Client: The target is a HIT family protein from Halobacteria.

Target sequence: MSDCVFCEIVADAESAHRLYEDDRTLAVLDDAPAATGHALVVPKAHHETLTDMPGDLASAVFWTVQRVAAGIEDALDPDGVSVVQSNGAAAGQEIGHAHVHVVPRHGDDDVTVSWPDDGEVDAETARRLRDAL

Starting antibody Fv, each chain numbered sequentially: VH: EVQLQESGPSLVKPSQTLSLTCSVTGDSKFSGQYSWIRKFPGNKLEYMGYINDRDYTEYHPSLKSRISITRDTSKNQHYLQLSSVTTEDTATYYCANGPYEYWGEGTLVTVSA VL: DIVLTQSPATLSVTPGDSVSLSCRASQSIERLLHWYQQKSHESPRLLIKYVSTSLSGIPSRFSGSGSGTDFTLSINSVETEDFGMYFCQQGYDSPTTFGGGTKLEIK

A model of the two together, with the target as the first chain:
Amino acid sequence: MSDCVFCEIVADAESAHRLYEDDRTLAVLDDAPAATGHALVVPKAHHETLTDMPGDLASAVFWTVQRVAAGIEDALDPDGVSVVQSNGAAAGQEIGHAHVHVVPRHGDDDVTVSWPDDGEVDAETARRLRDAL
Amino acid sequence: EVQLQESGPSLVKPSQTLSLTCSVTGDSKFSGQYSWIRKFPGNKLEYMGYINDRDYTEYHPSLKSRISITRDTSKNQHYLQLSSVTTEDTATYYCANGPYEYWGEGTLVTVSA
Amino acid sequence: DIVLTQSPATLSVTPGDSVSLSCRASQSIERLLHWYQQKSHESPRLLIKYVSTSLSGIPSRFSGSGSGTDFTLSINSVETEDFGMYFCQQGYDSPTTFGGGTKLEIK
Repeated sequence: MSDCVFCEIVADAESAHRLYEDDRTLAVLDDAPAATGHALVVPKAHHETLTDMPGDLASAVFWTVQRVAAGIEDALDPDGVSVVQSNGAAAGQEIGHAHVHVVPRHGDDDVTVSWPDDGEVDAETARRLRDAL
Repeated sequence: EVQLQESGPSLVKPSQTLSLTCSVTGDSKFSGQYSWIRKFPGNKLEYMGYINDRDYTEYHPSLKSRISITRDTSKNQHYLQLSSVTTEDTATYYCANGPYEYWGEGTLVTVSA
Repeated sequence: DIVLTQSPATLSVTPGDSVSLSCRASQSIERLLHWYQQKSHESPRLLIKYVSTSLSGIPSRFSGSGSGTDFTLSINSVETEDFGMYFCQQGYDSPTTFGGGTKLEIK
């Protein structure tokens, strides 16, 4: 039936610490957290990436992300919260079910979310993107 | 531990607006989604819509032009308004927490001249 | 909308019989299928979520199976308190939808 760990967690066939659940979304604690309170938000229906999801489902997922982030702020008082969603192996996606990391941050933590900043702006790239949108 | 109770008029005239209140007591750790569902004569259940605790709403497409769900956090209540009712809106109306683990007792609303 | 077709519409049985109730979806809904019981003058009660996960306090004689489009609720050795309506509900796509129900009644 399912080779997807998130589908098994959604169906309560694989255990997880469930934080929030509505009609279409589920939030759980990450089982190998980067920080105390590191949560994952997933659509219940299986979609591999953000762009595979219907727009209304993507919206529902992000409402749950907002709720979880606010809950983390209230319960854990972190210095910040990182929200990270990766699509494809090159972006670091390891599980083929869309999931959003919600990670509490502290000034001295060893969590890294950064990009190089030495690229150049290219007007032709901007034109191509506008044409595709 | 979560308890839901519907309240409002049991009789509404055609073309008027049906207005119902759901009062919620207790603590639901898995739900900030406050839904309305109705059961027609003949035992057909229809999801109507919800509001969440960030005031985002989603409505059944067939009702979208007539339905409004709102809430008052200070009273722990949420409200259904359904405009321009007809006799086909006669049903038992339930409030429920998604994912539908907790239901109110239901209130029968009859739409009749 | 995803249509859920329940069959049969009515099951007439004697207490002690074992029964199966069918729910068929118009498209795959994975395992996002839930079962409810509604007795006369009561609200719907969630029995089984995600096809086969029983809620706390549900008698072990209730079990669910299936995936994709075909789902079954089984009741081994029906008891008198089991008579009533049974509904399936899909949580796969918006809007969420319910089946038309199966009435379980005494023969």

Consultant: Every structure and binding effect here is a computer prediction, not a measurement.

Client: What does VH Q33P + VL Y50E + VL Y92T do?

Consultant: Computed binding goes down sharply. In the starting design, VH Q33 hydrogen-bonds to target D23, VL Y50 covers target V10 and A11 while bonding to E21 and K44, and VL Y92 rests against target A45. The candidate cannot be placed reliably, so its contacts are unknown. Proline lacks Q33's amide, and glutamate could repel target E21, but neither edit is isolated.

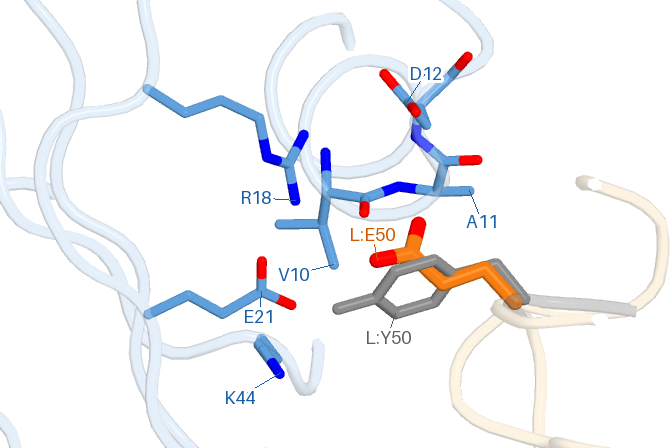
VL Y50E overlaid on the earlier pose near target V10, A11, E21 and K44, with the old side chain gray, the new one orange and the target blue. Throughout, dashed lines are the polar contacts of just the one model drawn; the text follows the consensus of the predictions, so the two can differ.

Client: And VH F30T + VH G32D + VL Y92Q?

Consultant: This candidate ranks far lower than the starting design. VH D32 gains a salt bridge to target R67, and VH T30 trades ring contact with target Y20 for a backbone bond to E21. However, VL Q92 only grazes target A45, and VL E30 and Y50 lose hydrogen bonds to target H46 and E21. The losses apparently outweigh the gains.

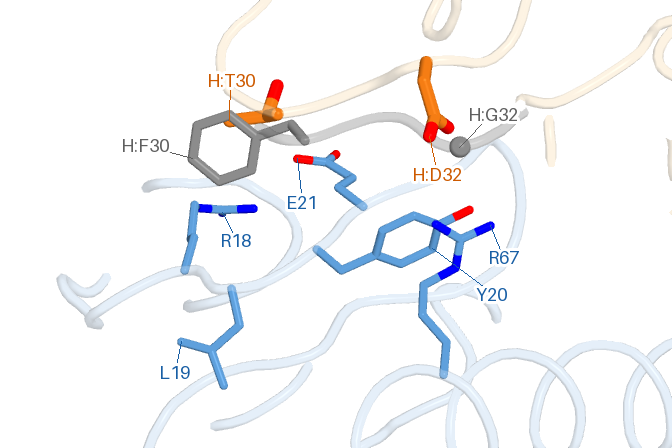
VH F30T and G32D beside target Y20, E21 and R67.

Client: How about VH D53N + VH P99R + VH Y100S?

Consultant: It is predicted to impair binding severely, and no dependable pose emerges. Asparagine lacks the charge for VH D53's salt bridge to target R67, and serine lacks the ring that VH Y100 lays against target D23. Arginine might seem suited to target E21, D22 and D23, which VH P99 skims, but its own effect is unknown.

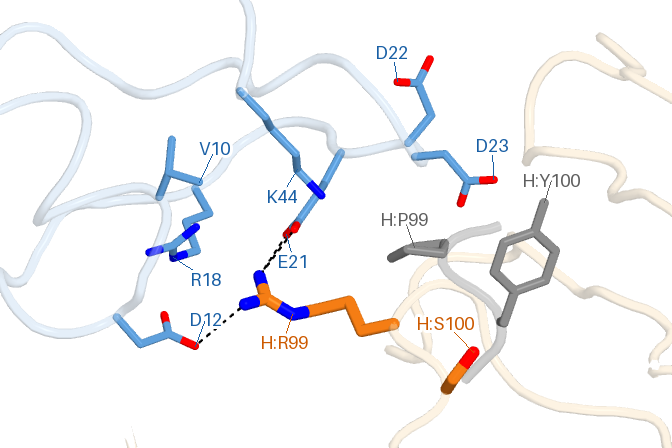
VH P99R and Y100S near target E21, D22 and D23.

Client: What happens with VH K29Y + VH R54T + VL R31L?

Consultant: Computed binding stays about level, so the starting design remains the current lead. VH T54 keeps arginine's contact with target W63 but loses Q66. VH 29 stays peripheral, and VL 31 loses a faint touch on target A11. Arginine seems dispensable at both VH 54 and VL 31.

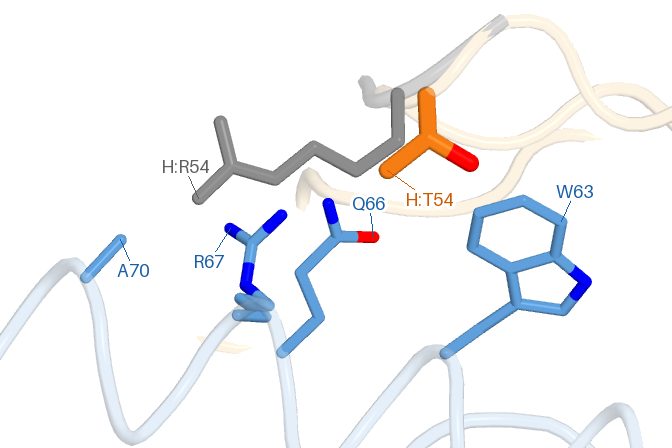
VH R54T near target W63, Q66 and R67.

Client: And VH R54F + VL R31Y + VL S94Q?

Consultant: It outperforms the starting design in silico and becomes the current lead, with all its edits carried forward. VH F54 retains contact with target W63 and Q66 and adds R67. A neutral ring plausibly suits a tryptophan and an arginine better than another positive charge does. VL Y31 now meets target M1. VL Q94 bonds to target D23 and leans on R24, which serine hardly reaches. VL K49 also gains a salt bridge to target D12. No single edit can take the credit.

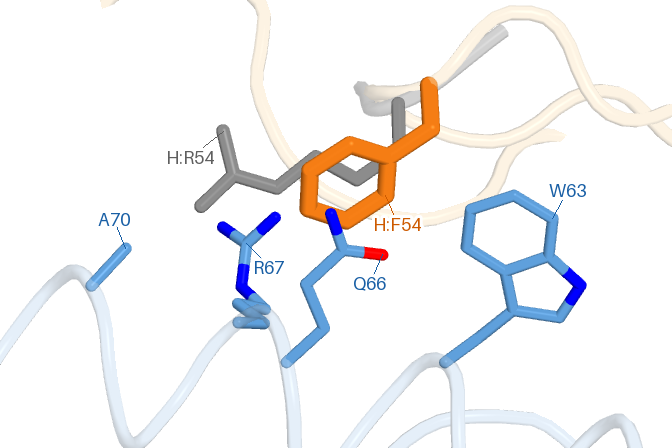
VH R54F beside target W63, Q66 and R67.

Client: From that lead, what about VH G98S + VL E30N + VL L32M?

Consultant: Computed binding goes down. VH S98 sits closer against target D23, and VL M32 preserves leucine's contacts with target K44 and A45. But VL N30 loses the hydrogen bond to target H46's backbone, perhaps because it is shorter than glutamate. Bonds from VH Q33 to target D23's backbone, VL Q94 to D23 and VL Y50 to E21 also disappear.

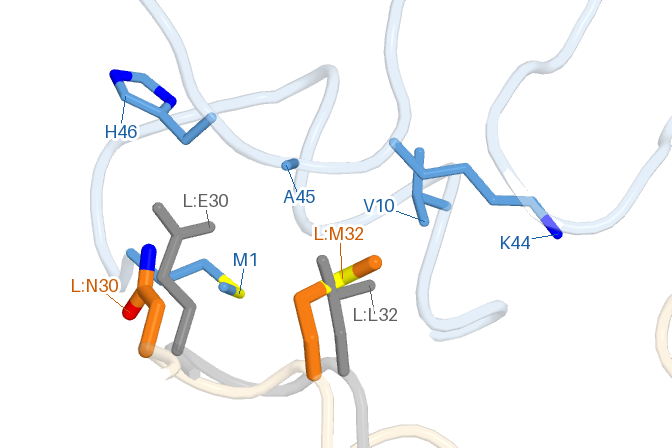
VL L32M and E30N near target K44, A45 and H46.

Client: How does VH S31D + VH G32Y + VH P99Y fare?

Consultant: It underperforms badly in silico. VH Y32 settles against target Y20 and R67, and VH Y99 adds a bond to target E21's backbone, while VH D31 loses a slight touch on R67. Meanwhile, VH Q33 loses its hold on target D22 and D23's backbone, and VL Y31 leaves target M1. The added bulk may displace existing contacts.

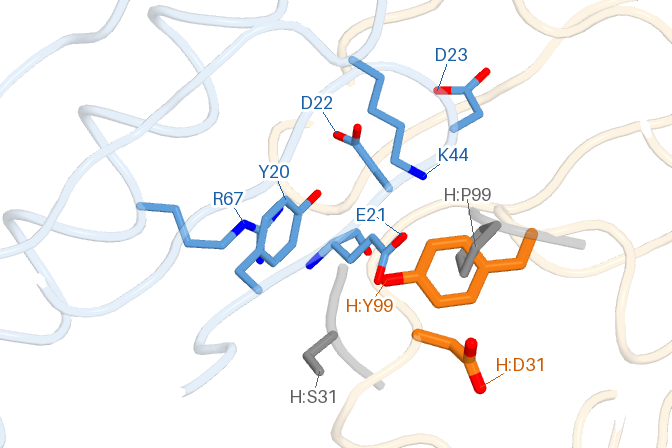
VH P99Y and S31D near target E21, D22 and R67.

Client: What about VH S31Y alone?

Consultant: Its rank is essentially unchanged, and the current lead stays. Serine just brushes target R67, and tyrosine brushes Y20 and E21 as well. VH K29 gains a backbone bond to R67, but the ring finds no firm seat, which may explain the indifference.

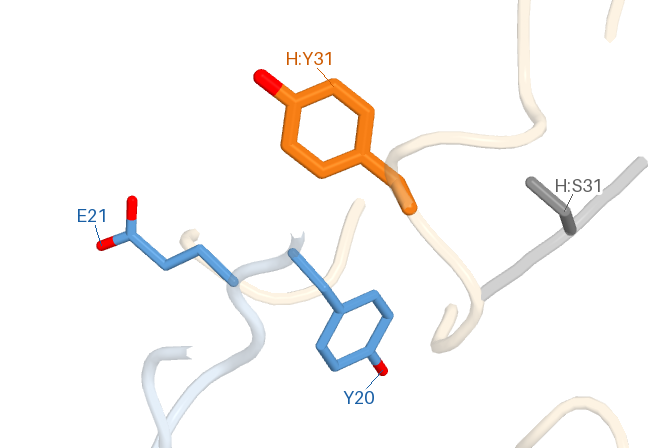
VH S31Y near target Y20 and E21, with the old binder overlaid on the new pose.

Client: And VH Y100P?

Consultant: That edit is predicted to impair binding. In the current lead, tyrosine only skims target D23, and proline makes no lasting contact. So small a loss hardly explains the drop. Proline may instead distort CDR-H3 by restricting its backbone.

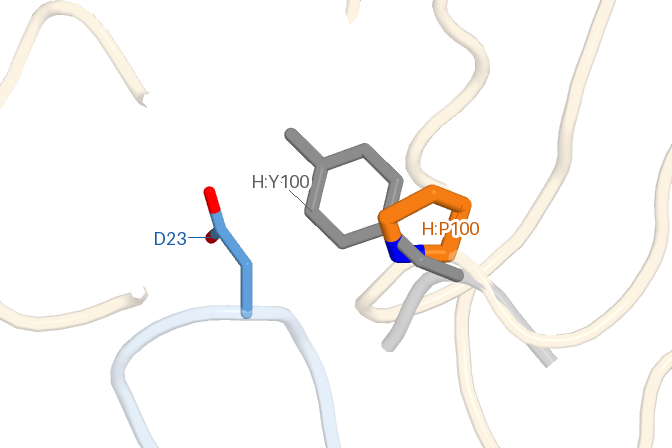
VH Y100P near target D23.

Client: What comes of VH F54R + VL Y92Q + VL Q94W?

Consultant: It ranks far below the current lead. The restored VH R54 bonds to target Q66 but puts a positive charge beside R67. VL Q92 loosens contact with target A45, and VL W94 gives up the bond to target D23. VH E58's salt bridge to target R24 and VL E30's grip on target H46 go too. Every candidate replacing VL Y92 has fallen steeply, though always alongside other edits.

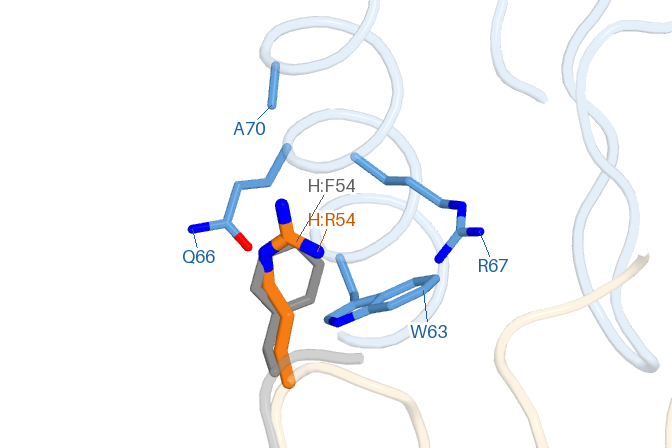
VH F54R beside target W63, Q66 and R67.

Client: How about VH S31R + VL E30W + VL Y31I?

Consultant: Computed binding goes down steeply. VL W30 lies against target C7, abandoning glutamate's contact and backbone bond with H46. VL I31 loses tyrosine's contact with target M1, and VH R31, like serine, only grazes target R67. Hydrophobic bulk seems a poor substitute for the H46 bond, although the other edits may contribute.

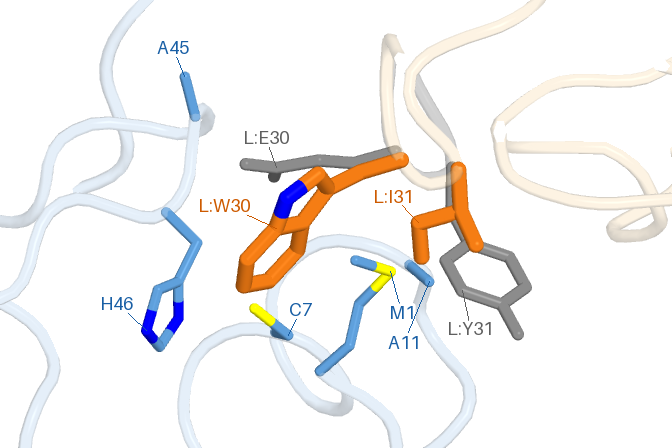
VL E30W and Y31I near target M1, C7 and H46.

Client: And VH N52I?

Consultant: The prediction is about the same as for the current lead, so the edit is not kept. A light touch on target W63 gives way to light touches on Y20 and D22. Nearby, VH F30 and S31 gain bonds to target E21's backbone, without a net benefit.

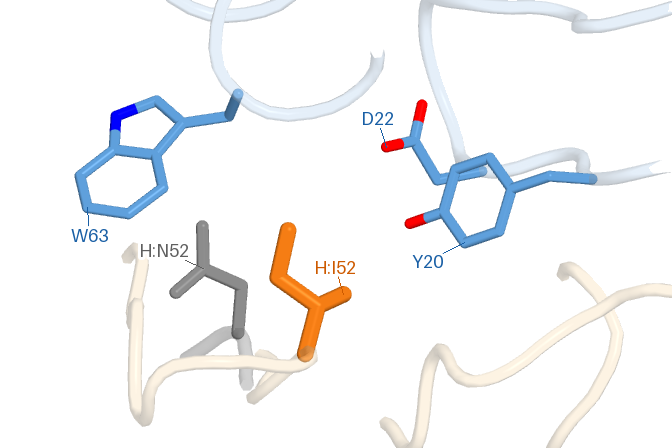
VH N52I near target Y20, D22 and W63.

Client: What does VL E30Q do?

Consultant: It is predicted to improve binding and becomes the current lead. Glutamine keeps both the contact with target H46 and the bond to its backbone, so the contacts alone do not explain the gain. Removing a negative charge may help against this acidic target. Unlike asparagine or tryptophan, glutamine also preserves glutamate's shape and reach.

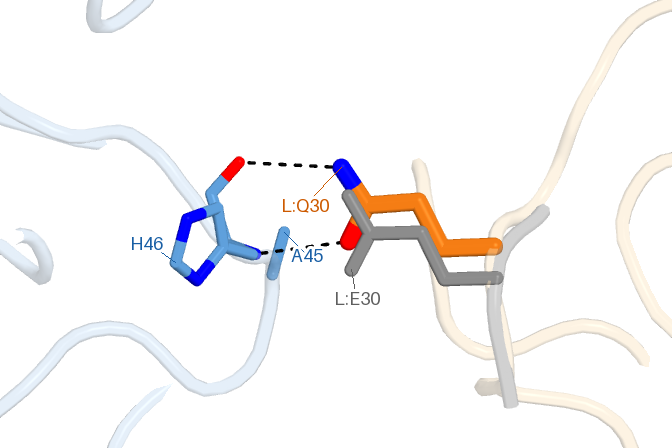
VL E30Q beside target A45 and H46.

Client: And VH F30W + VH Y50T + VL D93E?

Consultant: This candidate ranks higher and becomes the current lead, although none of the new side chains holds a steady target contact. VH 30 gives up its contact and backbone bond with target E21, and VH 50 its faint touches on D23 and R24. VL E93 escapes aspartate's closeness to target D56, possibly easing repulsion, but VH E58 now approaches the similarly charged target D23. The cause of the gain remains uncertain.

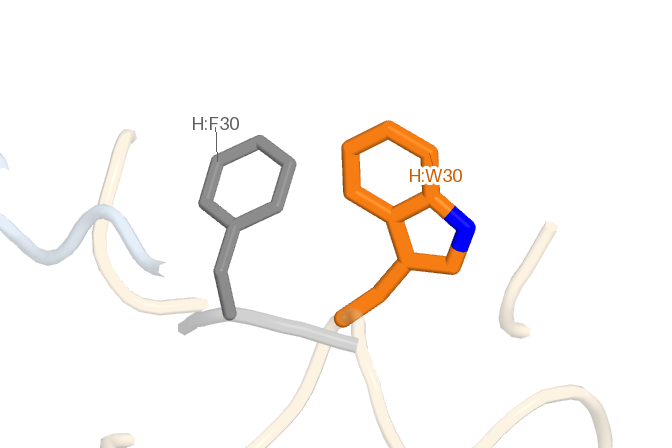
VH F30W, with the old binder overlaid on the new pose and no target residue close enough to show.

Client: Which design is best overall?

Consultant: That last candidate, which ranks far higher than the start and has a confidently predicted interface. It carries VH F30W + VH Y50T + VH R54F + VL E30Q + VL R31Y + VL D93E + VL S94Q.

Final sequence: VH: EVQLQESGPSLVKPSQTLSLTCSVTGDSKWSGQYSWIRKFPGNKLEYMGTINDFDYTEYHPSLKSRISITRDTSKNQHYLQLSSVTTEDTATYYCANGPYEYWGEGTLVTVSA VL: DIVLTQSPATLSVTPGDSVSLSCRASQSIQYLLHWYQQKSHESPRLLIKYVSTSLSGIPSRFSGSGSGTDFTLSINSVETEDFGMYFCQQGYEQPTTFGGGTKLEIK

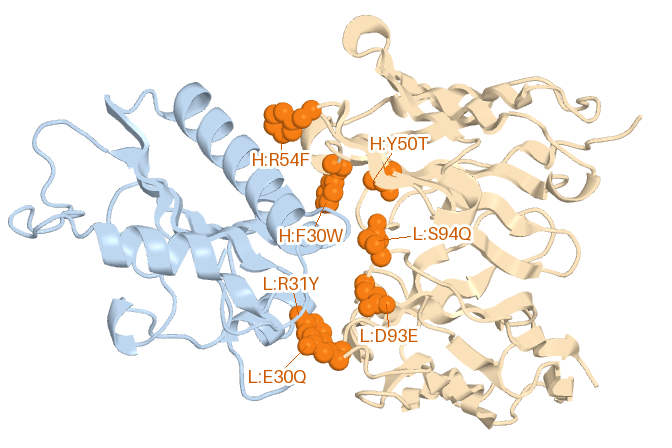
The final complex, with the target pale blue, the binder pale orange and the changed side chains as orange spheres.

Client: So what does this target want from a binder?

Consultant: On VH, the predictions favor aromatic rings at 54 and 56 against target W63, with F54 also reaching Q66 and R67. They keep the acids D53 and E58 paired with target R67 and R24, Q33's amide bonded to target D23, and a compact P99 against E21 and D22.

On VL, they favor a neutral glutamine at 30, long enough to reach target H46's backbone. Tyrosines at 31 and 50 cover target V10 and A11 while hydrogen-bonding to K44, and Y50 also bonds to E21. L32 and Y92 supply nonpolar surface for target A45, K49 pairs with target D12, and Q94 rests on target R24.

The predictions argue against proline at VH 100 and, less directly, against crowding VH 32 and 99, replacing VL Y92, or trading established hydrogen bonds for bulk. Only VL E30Q improves computed binding as a lone edit, so most of these preferences are inferred from combined edits and retained contacts.